Editing an antibody Fv against a bacterial Dabb family protein

The target is a bacterial Dabb family protein: MALPPESSAAAVGLRVVACAAMIRHIVMWKLKGPTAEDRRAQAEQARQALLGMFGQVPGLTKMEVGIGLTSGEQEADLVLTTTHDSWQALAEYSEHPAHEPAKKLIGQLRTERRVVDYEL

The starting Fv, with heavy (HC) and light (LC) chains each numbered sequentially, is: VH: EVQLVESGGGLVQPGGSLRLSCAASGFNLNDYAMHWVRQAPGKGLEWLGEILPQYGLTDYADSVKGRFTISADTSKNTAYLQMNSLRAEDTAVYYCARDDFELSIYGLVYWGQGTLVTVSS VL: DIQMTQSPSSLSASVGDRVTITCRASQDIDKDLAWYQQKPGKAPKLLIYSASKLQSGVPSRFSGSGSGTDFTLTISSLQPEDFATYYCQQDWGGPYTFGQGTKVEIK

Backbone model:
Amino acid sequence: MALPPESSAAAVGLRVVACAAMIRHIVMWKLKGPTAEDRRAQAEQARQALLGMFGQVPGLTKMEVGIGLTSGEQEADLVLTTTHDSWQALAEYSEHPAHEPAKKLIGQLRTERRVVDYEL
Amino acid sequence: EVQLVESGGGLVQPGGSLRLSCAASGFNLNDYAMHWVRQAPGKGLEWLGEILPQYGLTDYADSVKGRFTISADTSKNTAYLQMNSLRAEDTAVYYCARDDFELSIYGLVYWGQGTLVTVSS
Amino acid sequence: DIQMTQSPSSLSASVGDRVTITCRASQDIDKDLAWYQQKPGKAPKLLIYSASKLQSGVPSRFSGSGSGTDFTLTISSLQPEDFATYYCQQDWGGPYTFGQGTKVEIK
Repeated sequence: MALPPESSAAAVGLRVVACAAMIRHIVMWKLKGPTAEDRRAQAEQARQALLGMFGQVPGLTKMEVGIGLTSGEQEADLVLTTTHDSWQALAEYSEHPAHEPAKKLIGQLRTERRVVDYEL
Repeated sequence: EVQLVESGGGLVQPGGSLRLSCAASGFNLNDYAMHWVRQAPGKGLEWLGEILPQYGLTDYADSVKGRFTISADTSKNTAYLQMNSLRAEDTAVYYCARDDFELSIYGLVYWGQGTLVTVSS
Repeated sequence: DIQMTQSPSSLSASVGDRVTITCRASQDIDKDLAWYQQKPGKAPKLLIYSASKLQSGVPSRFSGSGSGTDFTLTISSLQPEDFATYYCQQDWGGPYTFGQGTKVEIK
């Protein structure tokens, strides 16, 4: 049986493994507190609930929660940044039992939600 | 078996006060969000508020904010609705209900039988 | 606050009919919507949550659909026990408002 020719450019290029890219998930919220001080307290409570799930969700590899320093019509009060191993891992994160307490708390506090998901 | 039993309803004059109780059994009240919902005679459902006892967090509908207070006593496994400055339009059947979000069921799965509050001169 | 508007306010139907009830939210609520059935003198009963997920013990003739602002409850073949008032409720953000209800009556 003849060995196939080893063209470095063609053979190497055709062996790219189609694996899932890691996913960055970013969510920003506005909160309902009447003063900036109230919204900061709400943001801190939400931050603690979000951080509490880290380490409990498969495929969730990074989590950062930021609290906005300024207020305005175009400014958010809270931001979550997470990294997931795959689109499937992100989907499973959204329905994971460890996510539910934070989701419930933030649902009580929020007036606006924006989200972006992208491949790394 | 999960059960919710409301009590404390009755007749009260306008401007008066009344406290409703929601006694829970078959689960730990601290682990769930508890809601109050009312229904005026012949009318639809009106969400009044909720408490997340684990976080000590409450929220209220605008129609009752400032007059009604939701609380919980986890040692008695009971939620409360304190109603002050009552008005004729507060006449309704009052329900408590359990939010099953901990089980990924996003709705009010268990309800009490309701207790009637009548606000009349 | 998020307003929930149901349509129609009431309808008359015969056993075996397909019944459709709609619910519109005043803002995008994703799929955060529940449907309840209430019979006279009884507490409401959860039928559908997350717009389309059937609660345990609810007959498969009930279904829900929609996302964003427009949602539908469908009863594929109306049964005698389905004559009731139906309510939607959003759970996207507090206050968790109900629609005004849709009464389904026997023709």

All structures and binding effects here are computed predictions, not experimental findings.

With HC Thr58→His, Asp99→Asn and Tyr106→Ile, predicted binding comes out far weaker than for the starting design. In CDR-H3, Asp99 forms a salt bridge with target Lys104 and Tyr106 hydrogen-bonds to target Glu100, while Thr58 only grazes the target. Asn lacks the charge and Ile the hydroxyl, plausible costs, but the variant cannot be placed reliably.

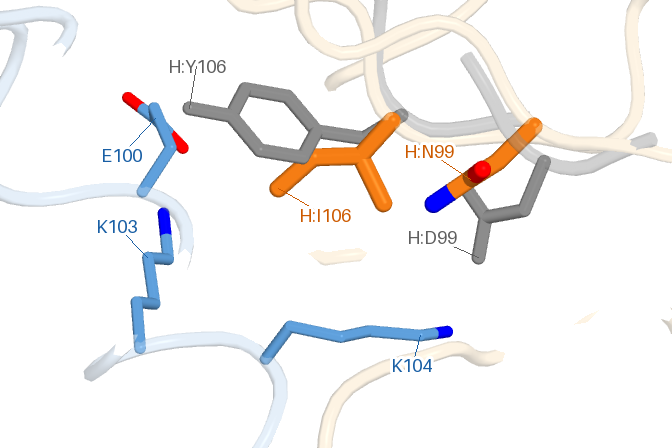
HC Tyr106→Ile and Asp99→Asn overlaid on the earlier pose, with old side chains gray, new ones orange, and target Glu100, Lys103 and Lys104 blue. Only one of the repeated predictions is pictured each time, with dashes for its possible hydrogen bonds; the text counts only contacts that most of the models share.

HC Leu52→Phe, Leu57→Trp and Ser104→Ile are together predicted to reduce affinity sharply. The CDR-H2 leucines lie against a target helix, Leu52 at Lys104 and Leu57 at Leu105, Gln108 and Leu109; HC Ser104 is peripheral. Aromatic rings may crowd this surface, although no dependable pose confirms it.

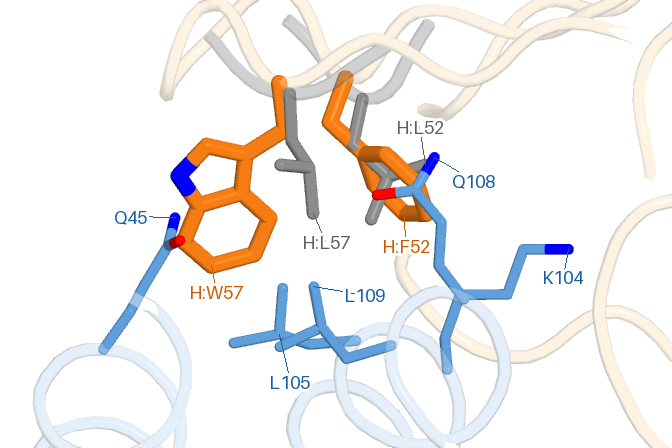
HC Leu57→Trp and Leu52→Phe overlaid on the earlier pose, near target Lys104, Leu105, Gln108 and Leu109.

Next come HC Tyr55→Asp, Asp99→Ile and Ser104→Pro, giving a much looser predicted binder. Its placement is uncertain. Asp puts charge where a ring covered target Leu105, Ile cannot pair with target Lys104, and Pro constrains CDR-H3. Any could contribute.

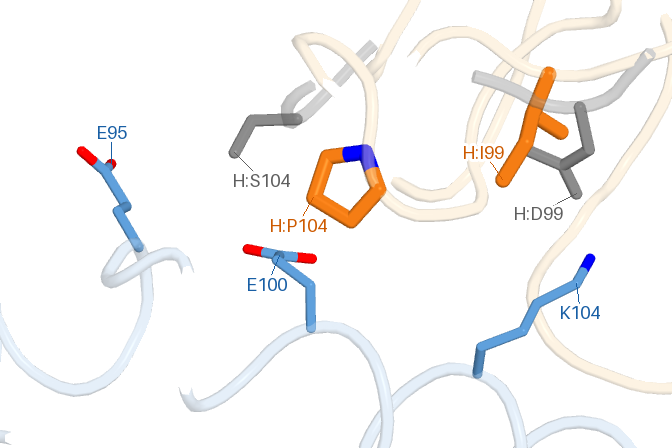
HC Ser104→Pro and Asp99→Ile overlaid on the earlier pose, near target Glu95, Glu100 and Lys104.

With HC Glu50→Asn, HC Ser104→Gln and LC Gly94→Asn, modelled binding is far weaker, and the starting design stays. Glu50 pairs with target Lys104 and hydrogen-bonds to target Gln108; Asn is shorter and neutral. In CDR-L3, Gly94 bonds through its backbone to target Lys32 and Gly107, where a side chain may fit poorly. The new contacts remain unresolved.

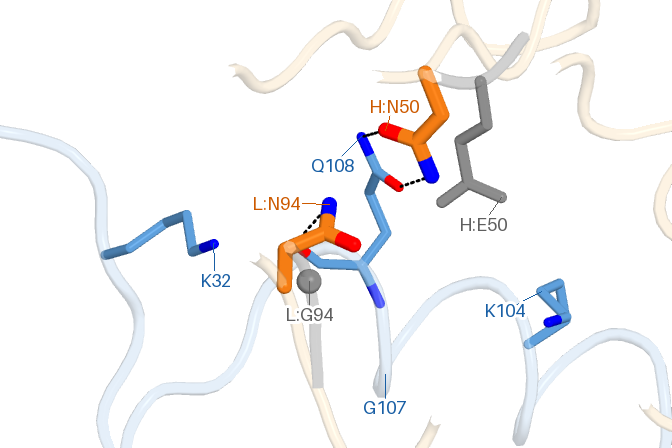
LC Gly94→Asn and HC Glu50→Asn with target Lys32, Lys104, Gly107 and Gln108.

HC Gln54→Leu, Gly56→Asp and Leu103→Arg are predicted to enhance affinity, and all carry forward into the best design so far. None of these CDR-H2 and CDR-H3 positions touches the target consistently, before or after, and HC Tyr106 loses its packing against target Glu100. The contacts do not explain the gain; altered loop shape is one possibility.

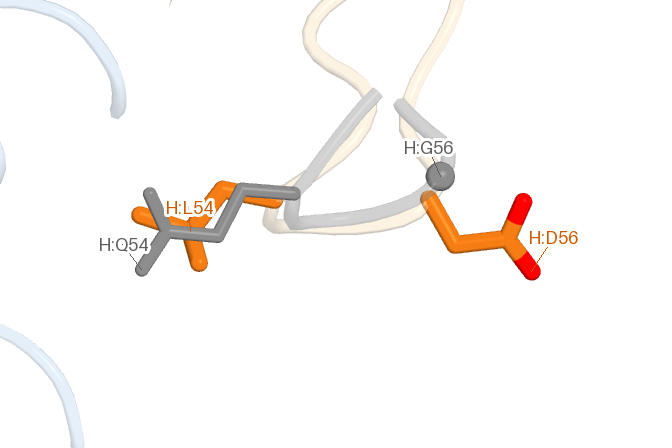
HC Gln54→Leu and Gly56→Asp, with no target residue close enough to draw.

The variant with HC Ser104→Gly, HC Val109→Asp and LC Gly93→Thr is a much looser predicted binder than the best design so far. Thr93 adds hydrogen bonds to target Lys32 and the backbone of target Gly107 and Arg110. However, HC Gly104 loses serine's bond to target Glu100, and HC Tyr55 and LC Gly94 lose backbone bonds to target Gln45 and Gly107, respectively. HC position 109 stays off the interface. New hydrogen bonds alone do not guarantee a gain.

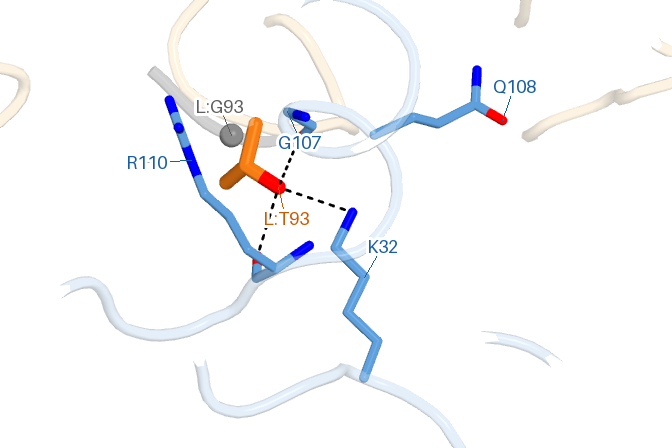
LC Gly93→Thr with target Lys32, Gly107, Gln108 and Arg110.

With HC Thr58→Ala, HC Tyr106→Phe and LC Asp32→Leu, computed binding falls steeply. Phe keeps the ring that rests on target Lys103 and Lys104 but lacks the hydroxyl for target Glu100. Leu cannot replace the CDR-L1 salt bridge to target Arg110. These losses are inferred, since the pose is unsettled.

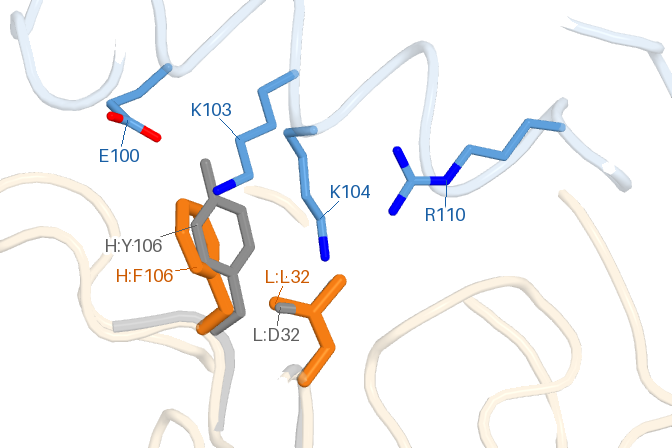
HC Tyr106→Phe and LC Asp32→Leu overlaid on the earlier pose, near target Glu100, Lys103, Lys104 and Arg110.

HC Leu57→Phe, HC Tyr106→Gly and LC Gly94→Thr are predicted to be strongly affinity-reducing, with no trustworthy pose. Gly removes both ring and hydroxyl, Phe adds bulk beside target Gln108 and Leu109, and branched Thr may strain the backbone that meets target Lys32 and Gly107.

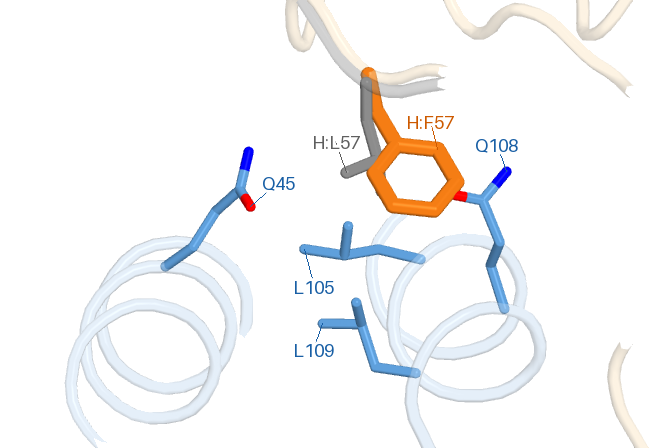
HC Leu57→Phe overlaid on the earlier pose, near target Gln45, Leu105, Gln108 and Leu109.

Combining HC Tyr55→Gln, Thr58→Phe and Phe101→His gives a far looser modelled binder. Tyr55 covers target Ala49 and Leu105 and bonds through its backbone to target Gln45; Gln merely brushes target Pro101. His101 keeps contact with target Glu100 but loses Phe101's contacts with target Pro101 and Lys104. Phe58 remains marginal, while HC Leu57 shifts toward target Leu105. Reduced nonpolar packing is a likely cost.

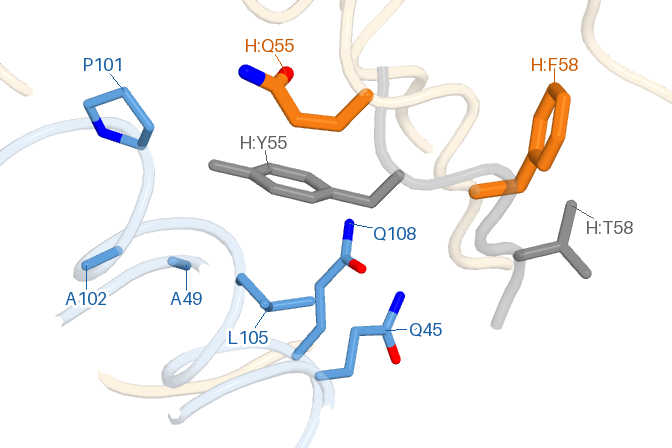
HC Tyr55→Gln and Thr58→Phe with target Gln45, Ala49, Pro101, Leu105 and Gln108.

With HC Asp99→Ser, LC Asp32→Arg and LC Gly94→Leu, predicted binding is much weaker. Both aspartates normally pair with positive target residues, Lys104 and Arg110. Ser removes one attraction, Arg may turn the other into repulsion, and Leu adds bulk near target Gly107. No reliable placement tests these explanations.

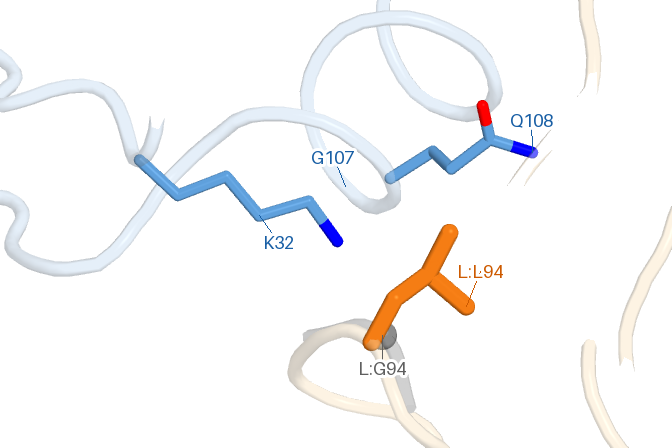
LC Gly94→Leu overlaid on the earlier pose, near target Lys32, Gly107 and Gln108.

HC Tyr106→Phe, LC Gly93→Phe and LC Tyr96→His are expected to lower affinity greatly, and the binding mode is unclear. The hydroxyl facing target Glu100 is again removed. His may not reach the backbone of target Gly107 and Gln108 as Tyr96 does, and Phe93 may crowd the same helix end.

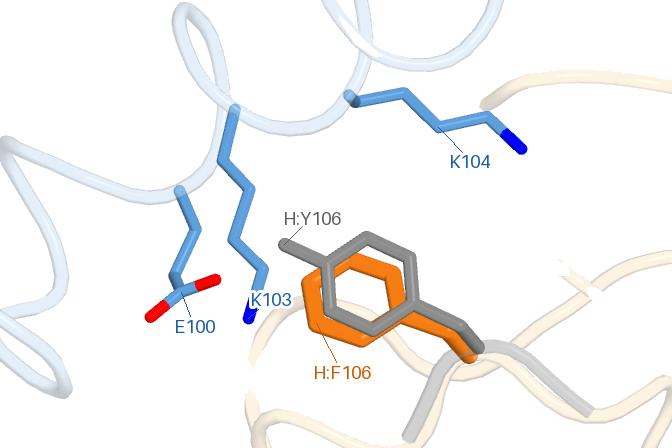
HC Tyr106→Phe overlaid on the earlier pose, near target Glu100, Lys103 and Lys104.

The variant with HC Tyr55→Phe, Asp59→Asn and Tyr106→Leu is a far looser predicted binder, also without a settled pose. Phe could preserve the packing against target Ala49 and Leu105, but Asn cannot keep Asp59's salt bridge with target Lys32, and Leu offers target Glu100 no hydrogen bond. Their separate effects are unknown.

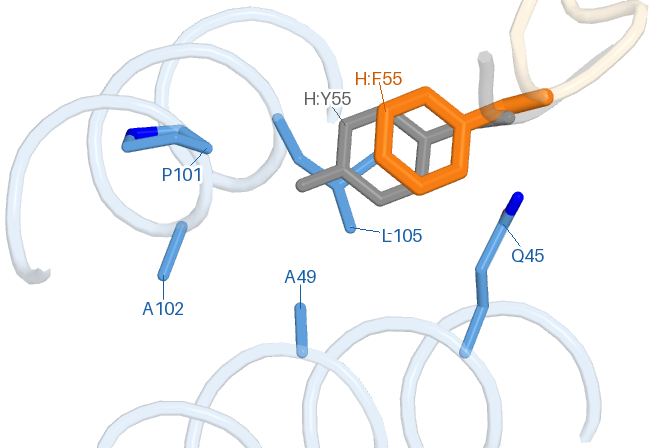
HC Tyr55→Phe overlaid on the earlier pose, near target Gln45, Ala49, Pro101 and Leu105.

With HC Tyr32→Ser, HC Ala33→Gly and LC Gly93→Thr, predicted binding comes out stronger, and this becomes the best design so far. Where Gly93 only skimmed target Gly107, Thr lies against target Lys32 and hydrogen-bonds to it and to the backbone of target Gly107 and Arg110. The smaller CDR-H1 residues make no lasting contact. HC Ser104 gains contact with target Glu95, while HC Asp59 loses its salt bridge and LC Gly94 its bond to target Gly107. Thr93 also appeared in a much poorer variant, so its value may depend on the accompanying edits.

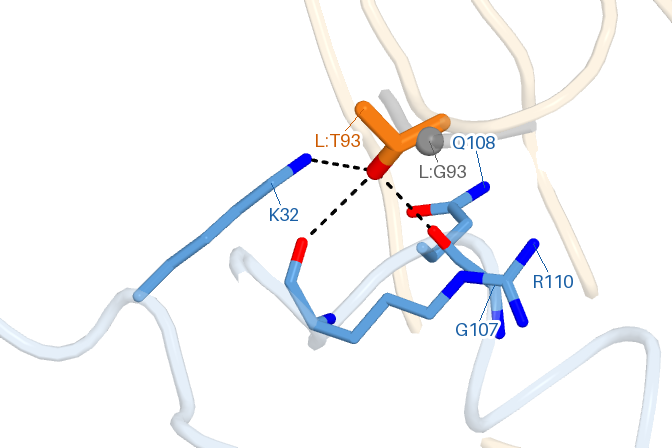
LC Gly93→Thr with target Lys32, Gly107, Gln108 and Arg110.

HC Glu102→Leu, Ser104→Gly and Val109→Asp are predicted to be roughly affinity-neutral and are not kept. Leu102 settles against target Pro101, whereas Glu hardly reached the target. Gly104 gives up hydrogen bonds to target Glu95 and Glu100, and Asp109 stays away. New packing may offset the lost bonds. The last two edits earlier accompanied a steep decline, so context appears to matter.

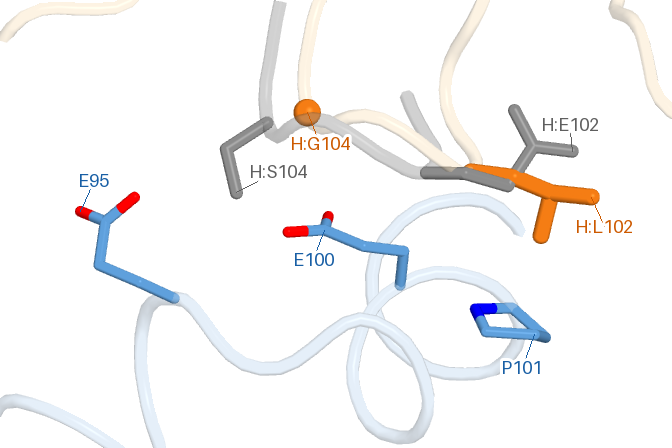
HC Ser104→Gly and Glu102→Leu with target Glu95, Glu100 and Pro101.

The best design overall carries HC Tyr32→Ser, Ala33→Gly, Gln54→Leu, Gly56→Asp and Leu103→Arg, plus LC Gly93→Thr. It has a confidently modelled interface and is predicted to bind far better than the start: VH: EVQLVESGGGLVQPGGSLRLSCAASGFNLNDSGMHWVRQAPGKGLEWLGEILPLYDLTDYADSVKGRFTISADTSKNTAYLQMNSLRAEDTAVYYCARDDFERSIYGLVYWGQGTLVTVSS VL: DIQMTQSPSSLSASVGDRVTITCRASQDIDKDLAWYQQKPGKAPKLLIYSASKLQSGVPSRFSGSGSGTDFTLTISSLQPEDFATYYCQQDWTGPYTFGQGTKVEIK

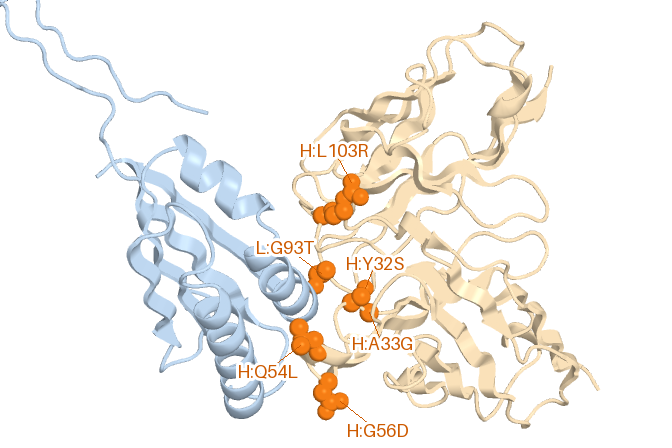
The final complex, with target pale blue, binder pale orange and changed side chains as orange spheres.

The predictions favor charge pairing: acidic HC Glu50 and Asp99 at target Lys104, LC Asp32 at target Arg110, and basic LC Lys53 at target Glu95. They favor HC Tyr55, Phe101 and Leu52 covering the helical surface around target Pro101, Lys104 and Leu105, and LC Trp92 along target Arg110 to Glu112. Hydroxyls suit target Glu100, through HC Tyr106 and the more dispensable Ser104, and target Lys32, through LC Thr93 beside a compact Gly94.

They argue against removing those acidic charges, replacing HC Tyr55, Phe101 or Tyr106, and enlarging HC Leu52, HC Leu57 or LC Gly94. Every variant combines edits, so these preferences are inferences rather than isolated effects.